Substitutions in a nanobody designed against hydroxyisourate hydrolase

The target is hydroxyisourate hydrolase from Alicyclobacillus.

Target sequence: MGDRDMMSGCITTHILDLAQGLPAGGIEVELWRLVPQREPYRVCKCRTGPDGRPPQPLSEGHAIETGEYEIVLHTKAYYAATGGLFSAETIFPVARVRFHINDPSQHYHIPVLITPSSFTAYRGS

Starting nanobody, numbered sequentially along the chain: QVQLQESGGGLVQAGGSLRLSCAASGSSIGYNPVTWYRQAPGKQREWVATMVSETNLVYASSVEGRFTLSRDNAKNTVYLQMNSLKPEDTAVYYCNLYKGSDFYWGQGTQVTVSS

Co-folded model of the target and the binder:
Amino acid sequence: MGDRDMMSGCITTHILDLAQGLPAGGIEVELWRLVPQREPYRVCKCRTGPDGRPPQPLSEGHAIETGEYEIVLHTKAYYAATGGLFSAETIFPVARVRFHINDPSQHYHIPVLITPSSFTAYRGS
Amino acid sequence: QVQLQESGGGLVQAGGSLRLSCAASGSSIGYNPVTWYRQAPGKQREWVATMVSETNLVYASSVEGRFTLSRDNAKNTVYLQMNSLKPEDTAVYYCNLYKGSDFYWGQGTQVTVSS
């Protein structure tokens, strides 16, 4: 009966390629944990599936702590792999999205909208 | 399910203005991103602008300063005000809603800017 509580908190993302009007399938995603006065450490590294989503949450359950996290997207490599259509326009080697978790029991869904020259993140519903 | 309908396109002379509407039915737009794309004949679809939220608006460099997004929640509609139009803005304009795991597309509205 306590299994529901272990599944409550999670960090998820969804990467949307605005330039092509498609989910960003195959983009490399990392989640990092930043703790004051300690070296940052990587929580996970994965690639999105064809739907632009990591195959599993970036972090979930008791692993999530109050504090600072950072999503890192390998946007330049992603656009380079699209047959070179946008590679000359890509100016960000990676896109970094720093955010704060106040309540580890909540779902933090952080979609990121990307173009070769821009990225925008927000907390989704 | 959600259906989107663009309107407000037409023929206008360079330097003129048009306002496009993207009206949603079947469900509320809510807090979901709404994006305008355009596609000219023989060209790839081009991103124009995205309303991430009412206060987070992002524009392609080719239209920044000339195009403005807004919304009317009561009408469940997002607008694209297009000023200082150029012949290069000639295209079919599409709105797109990202809601849940899905993209919803309208059928498009033609904008033609004559020199």
């Amino acid at each position: 009966m306590g299994d529901r509580d272990m599944m409550s908190g999670c960090i998820t993302t969804h990467i949307l390629d605005l330039a092509q009007g498609l989910p960003a399938g195959g983009i490399e995603v990392e989640l990092w944990r930043l703790v004051p006065q300690r070296e940052p450490y990587r929580v996970c590294k994965c690639r999105t599936g064809p739907d632009g989503r990591p195959p599993q949450p970036l972090s979930e359950g008791h692993a999530i702590e109050t504090g600072e996290y950072e999503i890192v997207l390998h946007t330049k490599a992603y656009y380079a792999a699209t047959g070179g259509l946008f590679s000359a326009e890509t100016i960000f080697p990676v896109a970094r999205v720093r955010f704060h978790i106040n309540d580890p029991s909540q779902h933090y869904h952080i979609p990121v909208l990307i173009t070769p020259s821009s990225f925008t993140a927000y907390r989704g519903s | 399910q959600v259906q989107l309908q663009e309107s407000g396109g037409g023929l206008v002379q360079a330097g003129g203005s048009l306002r496009l509407s993207c009206a949603a039915s079947g469900s509320s737009i809510g807090y979901n991103p709404v994006t305008w794309y355009r596609q000219a004949p023989g060209k790839q679809r081009e991103w124009v602008a995205t309303m991430v939220s009412e206060t987070n608006l992002v524009y392609a460099s080719s239209v920044e300063g000339r195009f403005t997004l807004s919304r009317d929640n009561a009408k469940n509609t997002v607008y694209l005000q297009m000023n200082s139009l150029k012949p290069e803005d000639t295209a079919v304009y599409y709105c797109n809603l990202y809601k849940g795991s899905d993209f919803y597309w309208g059928q498009g509205t033609q904008v033609t800017v004559s020199s």

All structures are computer models, and all effects on binding are predicted from them rather than measured.

The first design makes the substitution Val52Ser in the nanobody's CDR2, and predicted binding is reduced. Val52 packs against target Leu113, Thr120 and Tyr122, whereas the serine variant cannot be placed reliably on the target. A small polar side chain probably covers this largely nonpolar patch poorly. The starting design remains the running best.

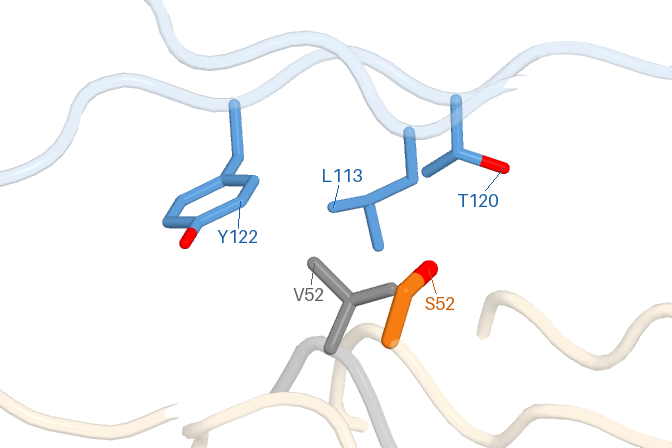
Val52Ser beside target Leu113, Thr120 and Tyr122, with the old side chain in gray, the new one in orange and target residues in blue. Here and below, any dashes link polar atoms that lie close in one sampled model; the text goes by what most predictions agree on, which may be fewer bonds.

Combining Val52Ile and Val58Ile, both in CDR2, leaves predicted binding essentially unchanged. Ile52 meets the same target residues as valine, and Ile58 grazes target Leu18 as well as Thr120. Elsewhere, framework Tyr37 loses its hydrogen bond to the backbone of target Leu18. The effects of the two substitutions cannot be separated here, and the pair is not kept.

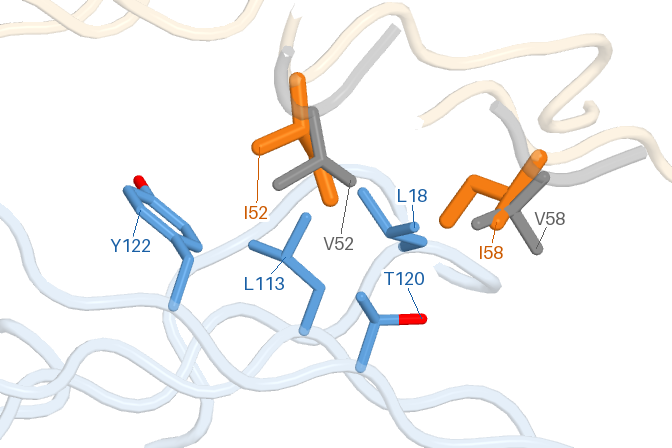
Val52Ile and Val58Ile with target Leu18, Leu113, Thr120 and Tyr122.

Thr35Asp, in CDR1, is predicted to be harmful. The threonine only brushes target Leu18, yet with aspartate the model finds no dependable binding arrangement. Placing a charge beside a leucine, where it may be shielded from water, is a plausible cost.

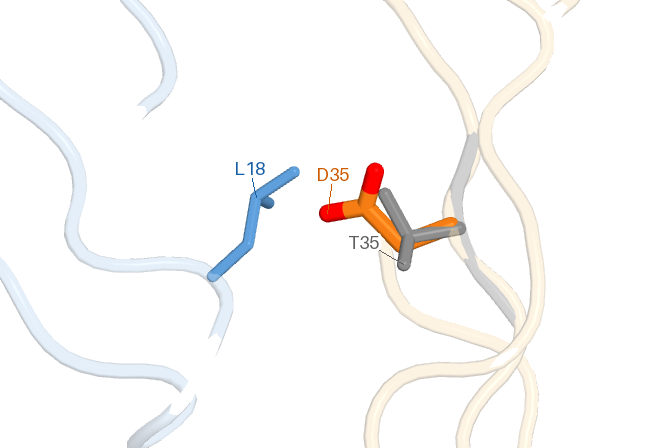
Thr35Asp near target Leu18, with the variant laid onto the earlier design's pose.

With Gly100Tyr in CDR3, predicted binding stays about the same. Gly100 lies just within reach of target Arg53, and the tyrosine makes no consistent contact with the target. The added ring appears to find nothing to pack against, and glycine is retained.

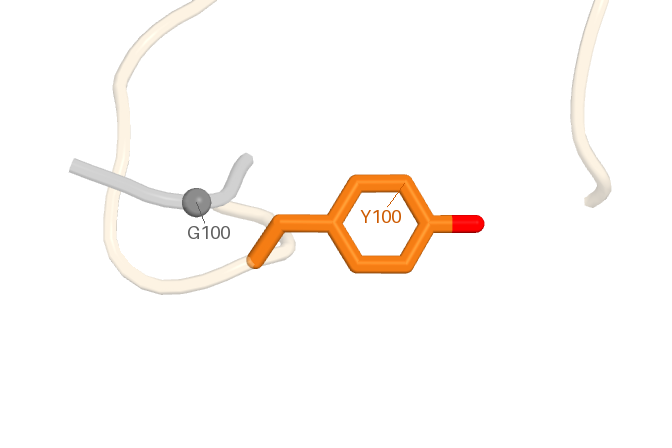
Gly100Tyr, with no target residue close enough to be drawn.

Predicted binding is reduced by Thr50Asp in CDR2. Thr50 lightly touches target Leu18 and Leu113, and the position of the aspartate variant on the target is uncertain. As at position 35, the neighboring leucines would offer a carboxylate no polar partner.

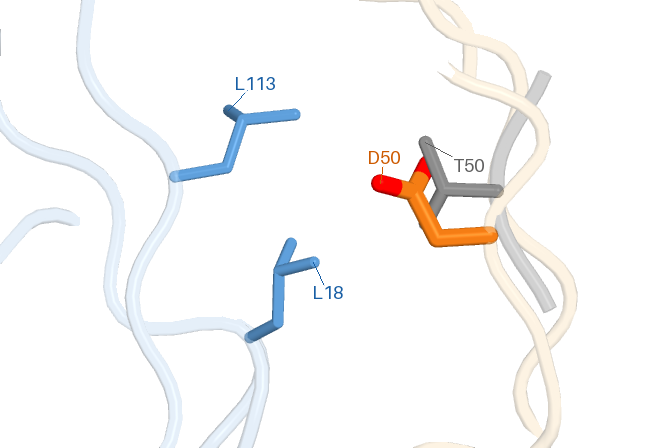
Thr50Asp with target Leu18 and Leu113.

The CDR3 substitution Phe103Trp is predicted to be harmless. Phe103 rests on target Leu16, Leu22 and Pro23, and tryptophan keeps these contacts while extending to Gly21. The site evidently has room for a larger ring, but the extra coverage brings no clear gain, so phenylalanine stays.

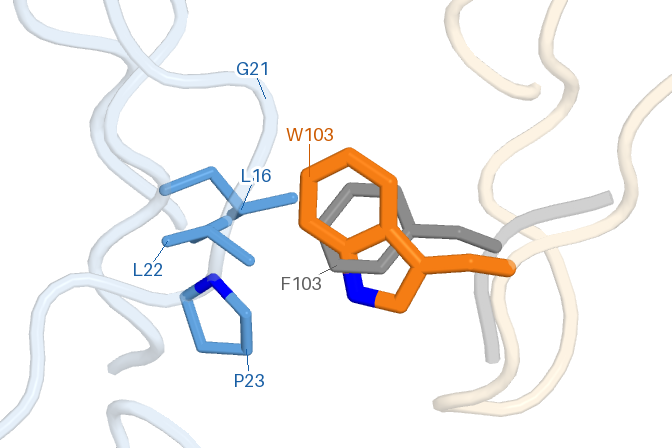
Phe103Trp against target Leu16, Gly21, Leu22 and Pro23.

Thr35Val reduces predicted binding. Valine is close to threonine in shape and might seem a good neighbor for target Leu18, but the variant has no well-defined pose. Since both a charged and a nonpolar replacement fare worse, the threonine hydroxyl may have a structural role. Its faint contact with the target does not explain the result.

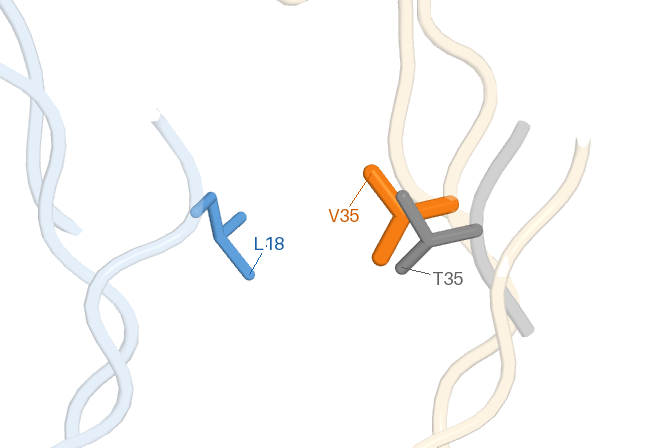
Thr35Val near target Leu18.

The next design carries Val58Tyr, which is predicted to be harmful. Val58 makes only glancing contact with target Thr120, and the tyrosine variant does not settle into a reliable complex. The aromatic ring may be too bulky for the space there.

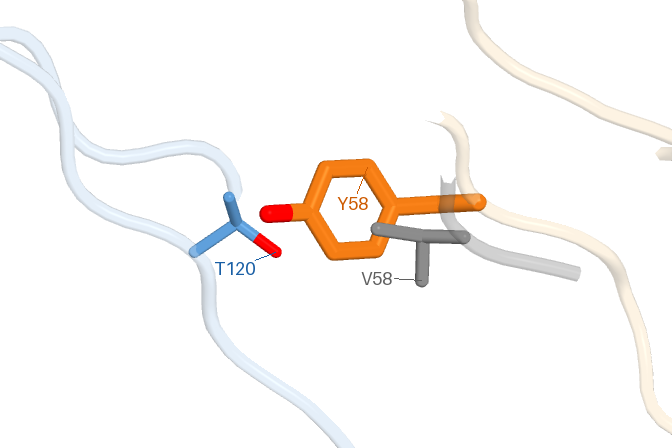
Val58Tyr beside target Thr120.

When Phe103Val is introduced, predicted binding is reduced. The phenyl ring spans target Leu16, Leu22 and Pro23, while valine leaves the nanobody without a convincing placement. It is probably too short to cover this hydrophobic surface.

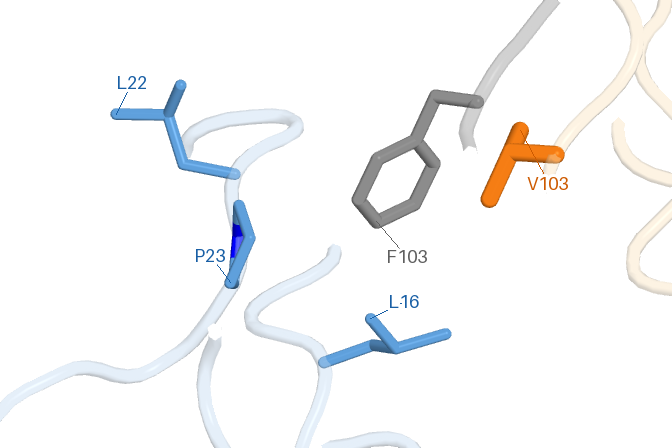
Phe103Val with target Leu16, Leu22 and Pro23.

Together, Tyr98Asn and Phe103Tyr in CDR3 are predicted to be harmful. Tyr98 donates or accepts a hydrogen bond at target His14 and packs against His14 and Leu16, next to the patch covered by Phe103. The double variant yields no trustworthy pose. Losing the ring at 98 could be responsible, as could adding a hydroxyl at 103 near nonpolar residues, and this design does not distinguish them.

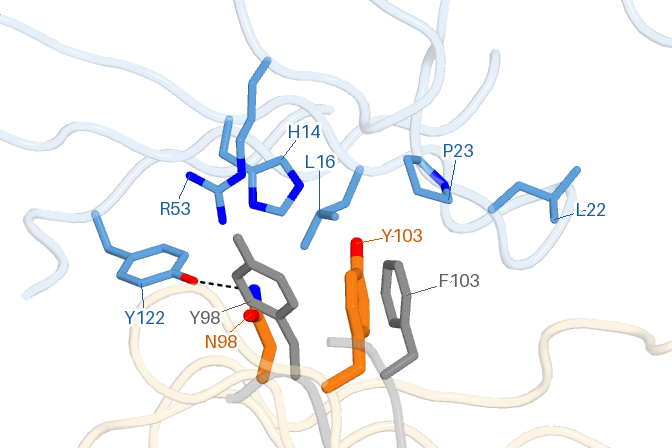
Tyr98Asn and Phe103Tyr with target His14, Leu16, Leu22, Pro23, Arg53 and Tyr122.

Pairing Val52Trp with Asn56Leu in CDR2 reduces predicted binding. Beforehand, Val52 sits against target Leu113, Thr120 and Tyr122, and Asn56 skims Thr120. Afterward, the model cannot dock the nanobody with confidence. Tryptophan may crowd a site that accommodates valine or isoleucine, although neither substitution is tested alone. The starting design is still the running best.

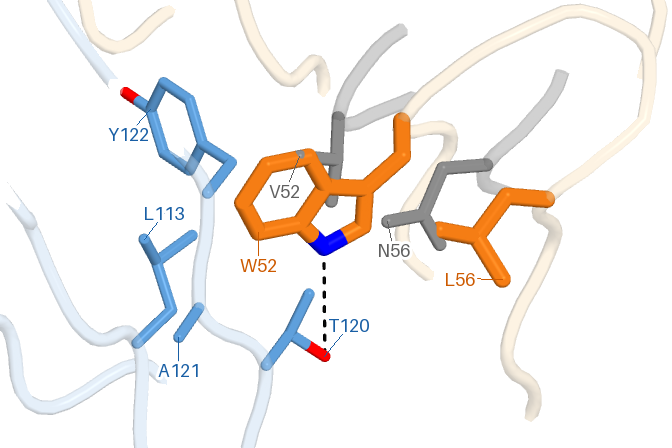
Val52Trp and Asn56Leu with target Leu113, Thr120, Ala121 and Tyr122.

With Asn56Leu in CDR2 and Ser101Asp in CDR3, predicted binding is improved. The hydrogen bond from Ser101 to target Arg53 becomes a salt bridge, while Leu56, like asparagine, only skims target Thr120. The nanobody also shifts. Tyr37 trades packing on target Gly21 for a hydrogen bond to its backbone, framework Trp47 moves from target Leu18 to Ala19 and Pro116, and Pro33 leaves target Tyr122. Charge pairing is an attractive explanation, but the gain belongs to the two substitutions jointly. Both are carried forward in the new running best.

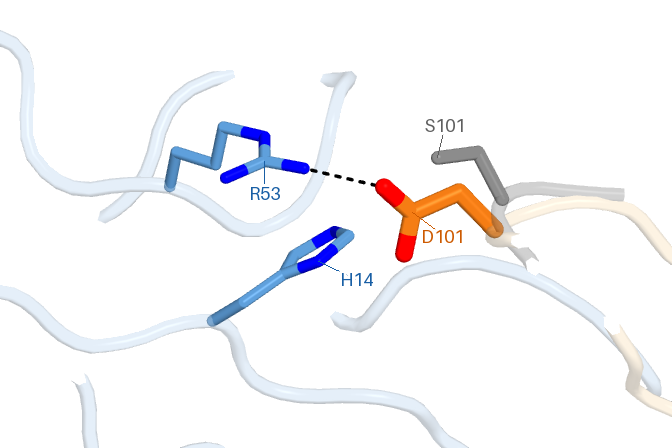
Ser101Asp with target His14 and Arg53, with the old binder laid onto the new pose.

Added to this design, Pro33Leu in CDR1 is predicted to be helpful. Pro33 now packs against target Leu18 and Leu113, whereas leucine makes only light contact with target Leu16, Leu113 and Tyr122. The pose shifts again, bringing both Val52 and Leu56 against target Tyr122. Trp47 returns to target Leu18 from Ala19 and Pro116, and Tyr37 gives up its hydrogen bond to target Gly21. The benefit seems to come from reseating the nanobody more than from the leucine's own contacts. This design becomes the running best.

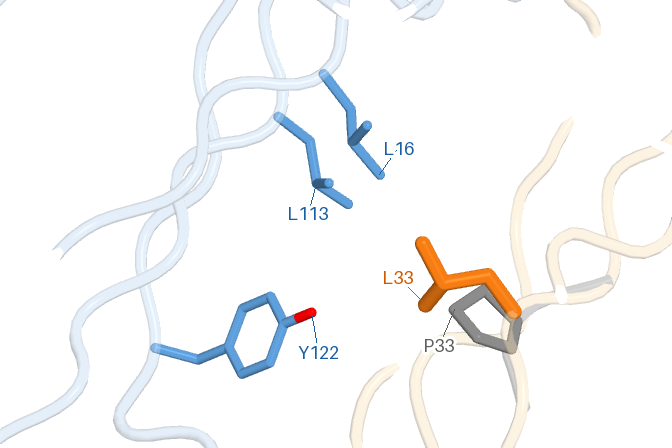
Pro33Leu with target Leu16, Leu113 and Tyr122, with the old binder laid onto the new pose.

Val58Ile, this time on its own, improves predicted binding. In the current pose Val58 already packs on target Thr120, and isoleucine does the same, perhaps filling the space more fully with its extra carbon. The earlier design containing Ile58 showed no gain, but it also carried Ile52 and preceded the shifts in pose. Ile58 joins the running best.

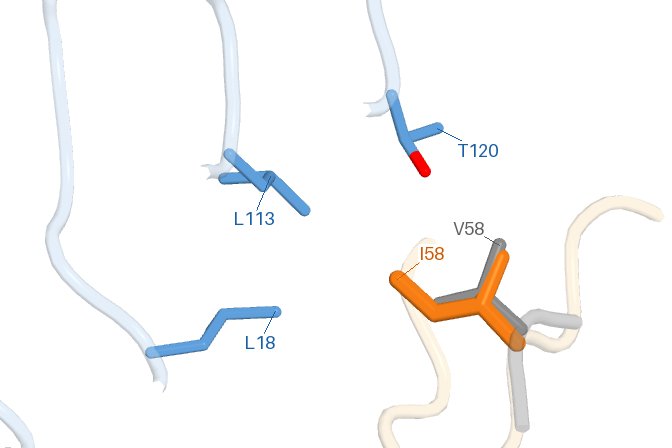
Val58Ile with target Leu18, Leu113 and Thr120.

Predicted binding is essentially unchanged by Phe103Ile. Phenylalanine here covers target Gly21, Leu22 and Pro23. Isoleucine keeps only Leu22, but Tyr98 picks up contact with target Pro23, which may compensate. An aromatic ring thus appears dispensable in this background, although the smaller valine was harmful in the starting design. The running best keeps Phe103.

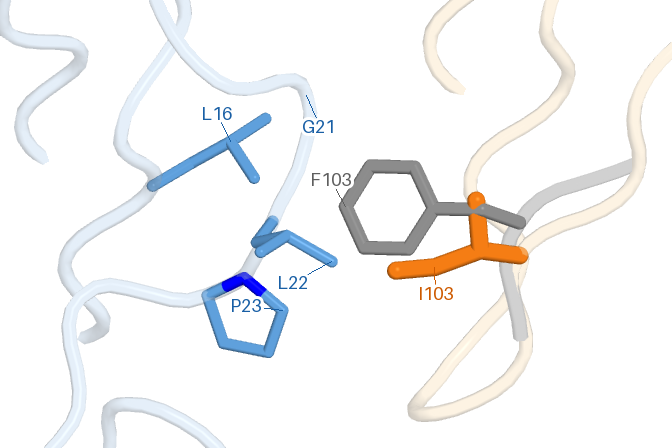
Phe103Ile with target Leu16, Gly21, Leu22 and Pro23.

Leu56Gly is predicted to be strongly harmful. Leu56 lies against target Thr120 and Tyr122, and glycine has no lasting contact with the target. The size of the loss suggests that this packing has become important, though glycine may also loosen the CDR2 loop. Leucine is retained.

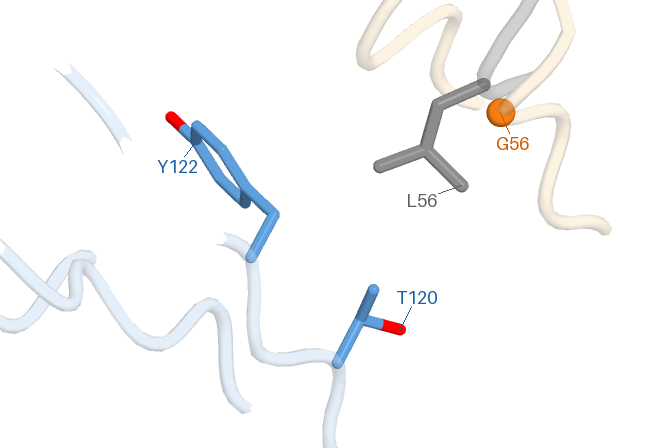
Leu56Gly beside target Thr120 and Tyr122.

In CDR3, Asp102Thr is predicted to be harmless. Neither side chain engages the target steadily, so this charge seems to matter little, even though its neighbor Asp101 pairs with target Arg53. The substitution is not carried forward.

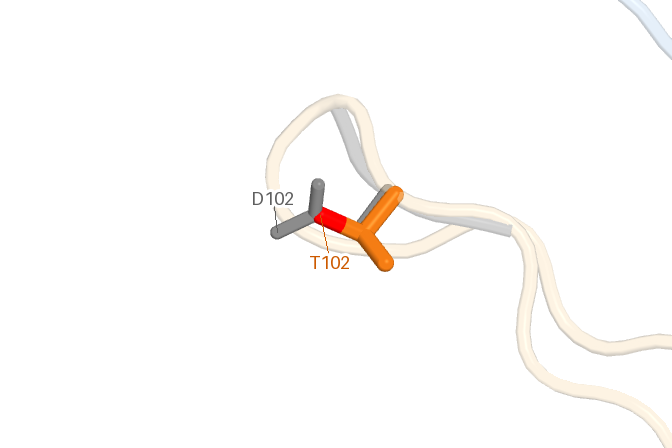
Asp102Thr, with no target residue near enough to be drawn.

Ile58Thr reduces predicted binding. Firm packing on target Thr120 dwindles to a marginal touch with the smaller, more polar threonine. Taken with the valine and tyrosine results, this points to a preference for a medium-sized aliphatic side chain, and Ile58 stays.

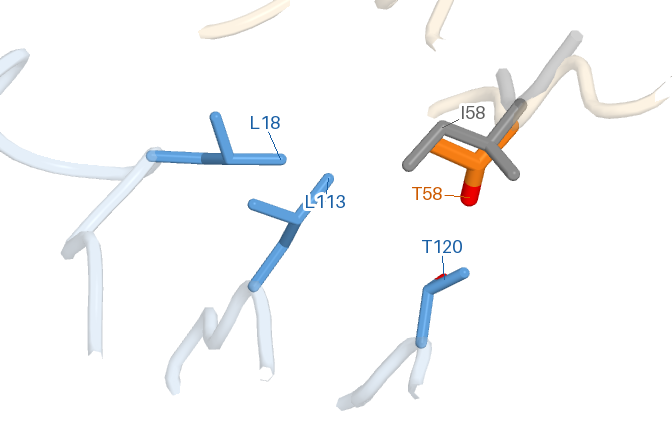
Ile58Thr with target Leu18, Leu113 and Thr120.

With Thr50Met, predicted binding is sharply reduced. Methionine packs on target Leu18, which threonine only grazes, and the nanobody's Phe103 and Trp105 gain contact with target Leu16 and Gly21, respectively. However, Val52 loses target Tyr122, and Leu56 loses both Thr120 and Tyr122. The longer side chain may prop CDR2 away from the target, at a cost the new contacts do not repay. The substitution is not kept.

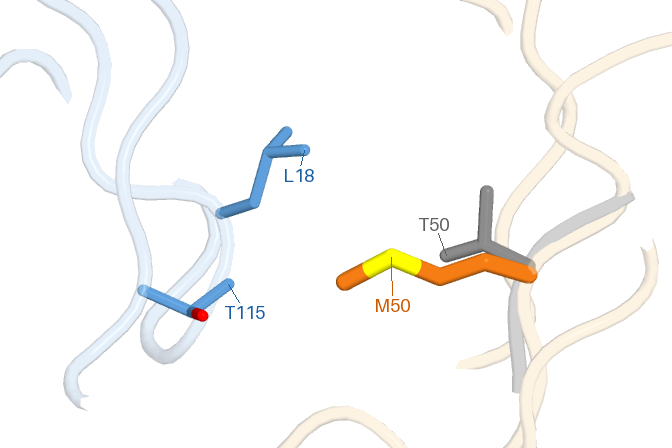
Thr50Met with target Leu18 and Thr115, with the old binder laid onto the new pose.

The best design overall carries Pro33Leu, Asn56Leu, Val58Ile and Ser101Asp. Its predicted binding is greatly improved over the start, and its interface is modelled with confidence.

Final sequence: QVQLQESGGGLVQAGGSLRLSCAASGSSIGYNLVTWYRQAPGKQREWVATMVSETLLIYASSVEGRFTLSRDNAKNTVYLQMNSLKPEDTAVYYCNLYKGDDFYWGQGTQVTVSS

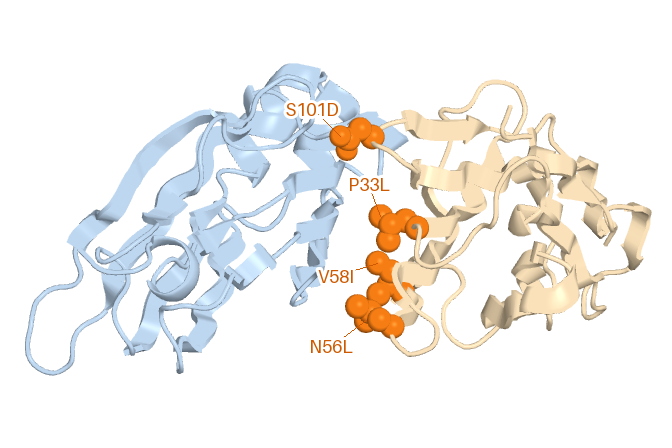
The whole final complex, with the target in pale blue, the binder in pale orange and the side chains that differ from the start as orange spheres.

Against this target, the predictions favor medium-sized aliphatic side chains in CDR2, covering the target strand that bears Thr120 and Tyr122. Val52 meets Tyr122, Ile58 meets Thr120, and Leu56 meets both. Leucine at nanobody position 33 appears to help seat this group. In CDR3, they favor a sizeable hydrophobic residue at 103 over target Gly21, Leu22 and Pro23, with phenylalanine, tryptophan and isoleucine each acceptable where tested. The best design also places aspartate at 101 opposite target Arg53 and keeps Tyr98 against target His14 and Leu16, though neither position is tested in isolation.

The framework supplies further contacts that no substitution probes. Tyr37 hydrogen bonds to the backbone of target Leu18 and Gly21, Arg45 bonds to the backbone of target Gln20, and Trp47 packs on target Leu18 and Thr115.

The predictions favor leaving threonine at nanobody positions 35 and 50, where charged and nonpolar replacements alike are harmful despite the slight original contacts. They disfavor small or polar replacements at 52, 56 and 58, valine at 103, and large aromatic rings at 58 and possibly 52. The changes tried at 100 and 102 offer little. Above all, they favor keeping CDR2 against target Thr120 and Tyr122 over gaining contacts elsewhere at its expense.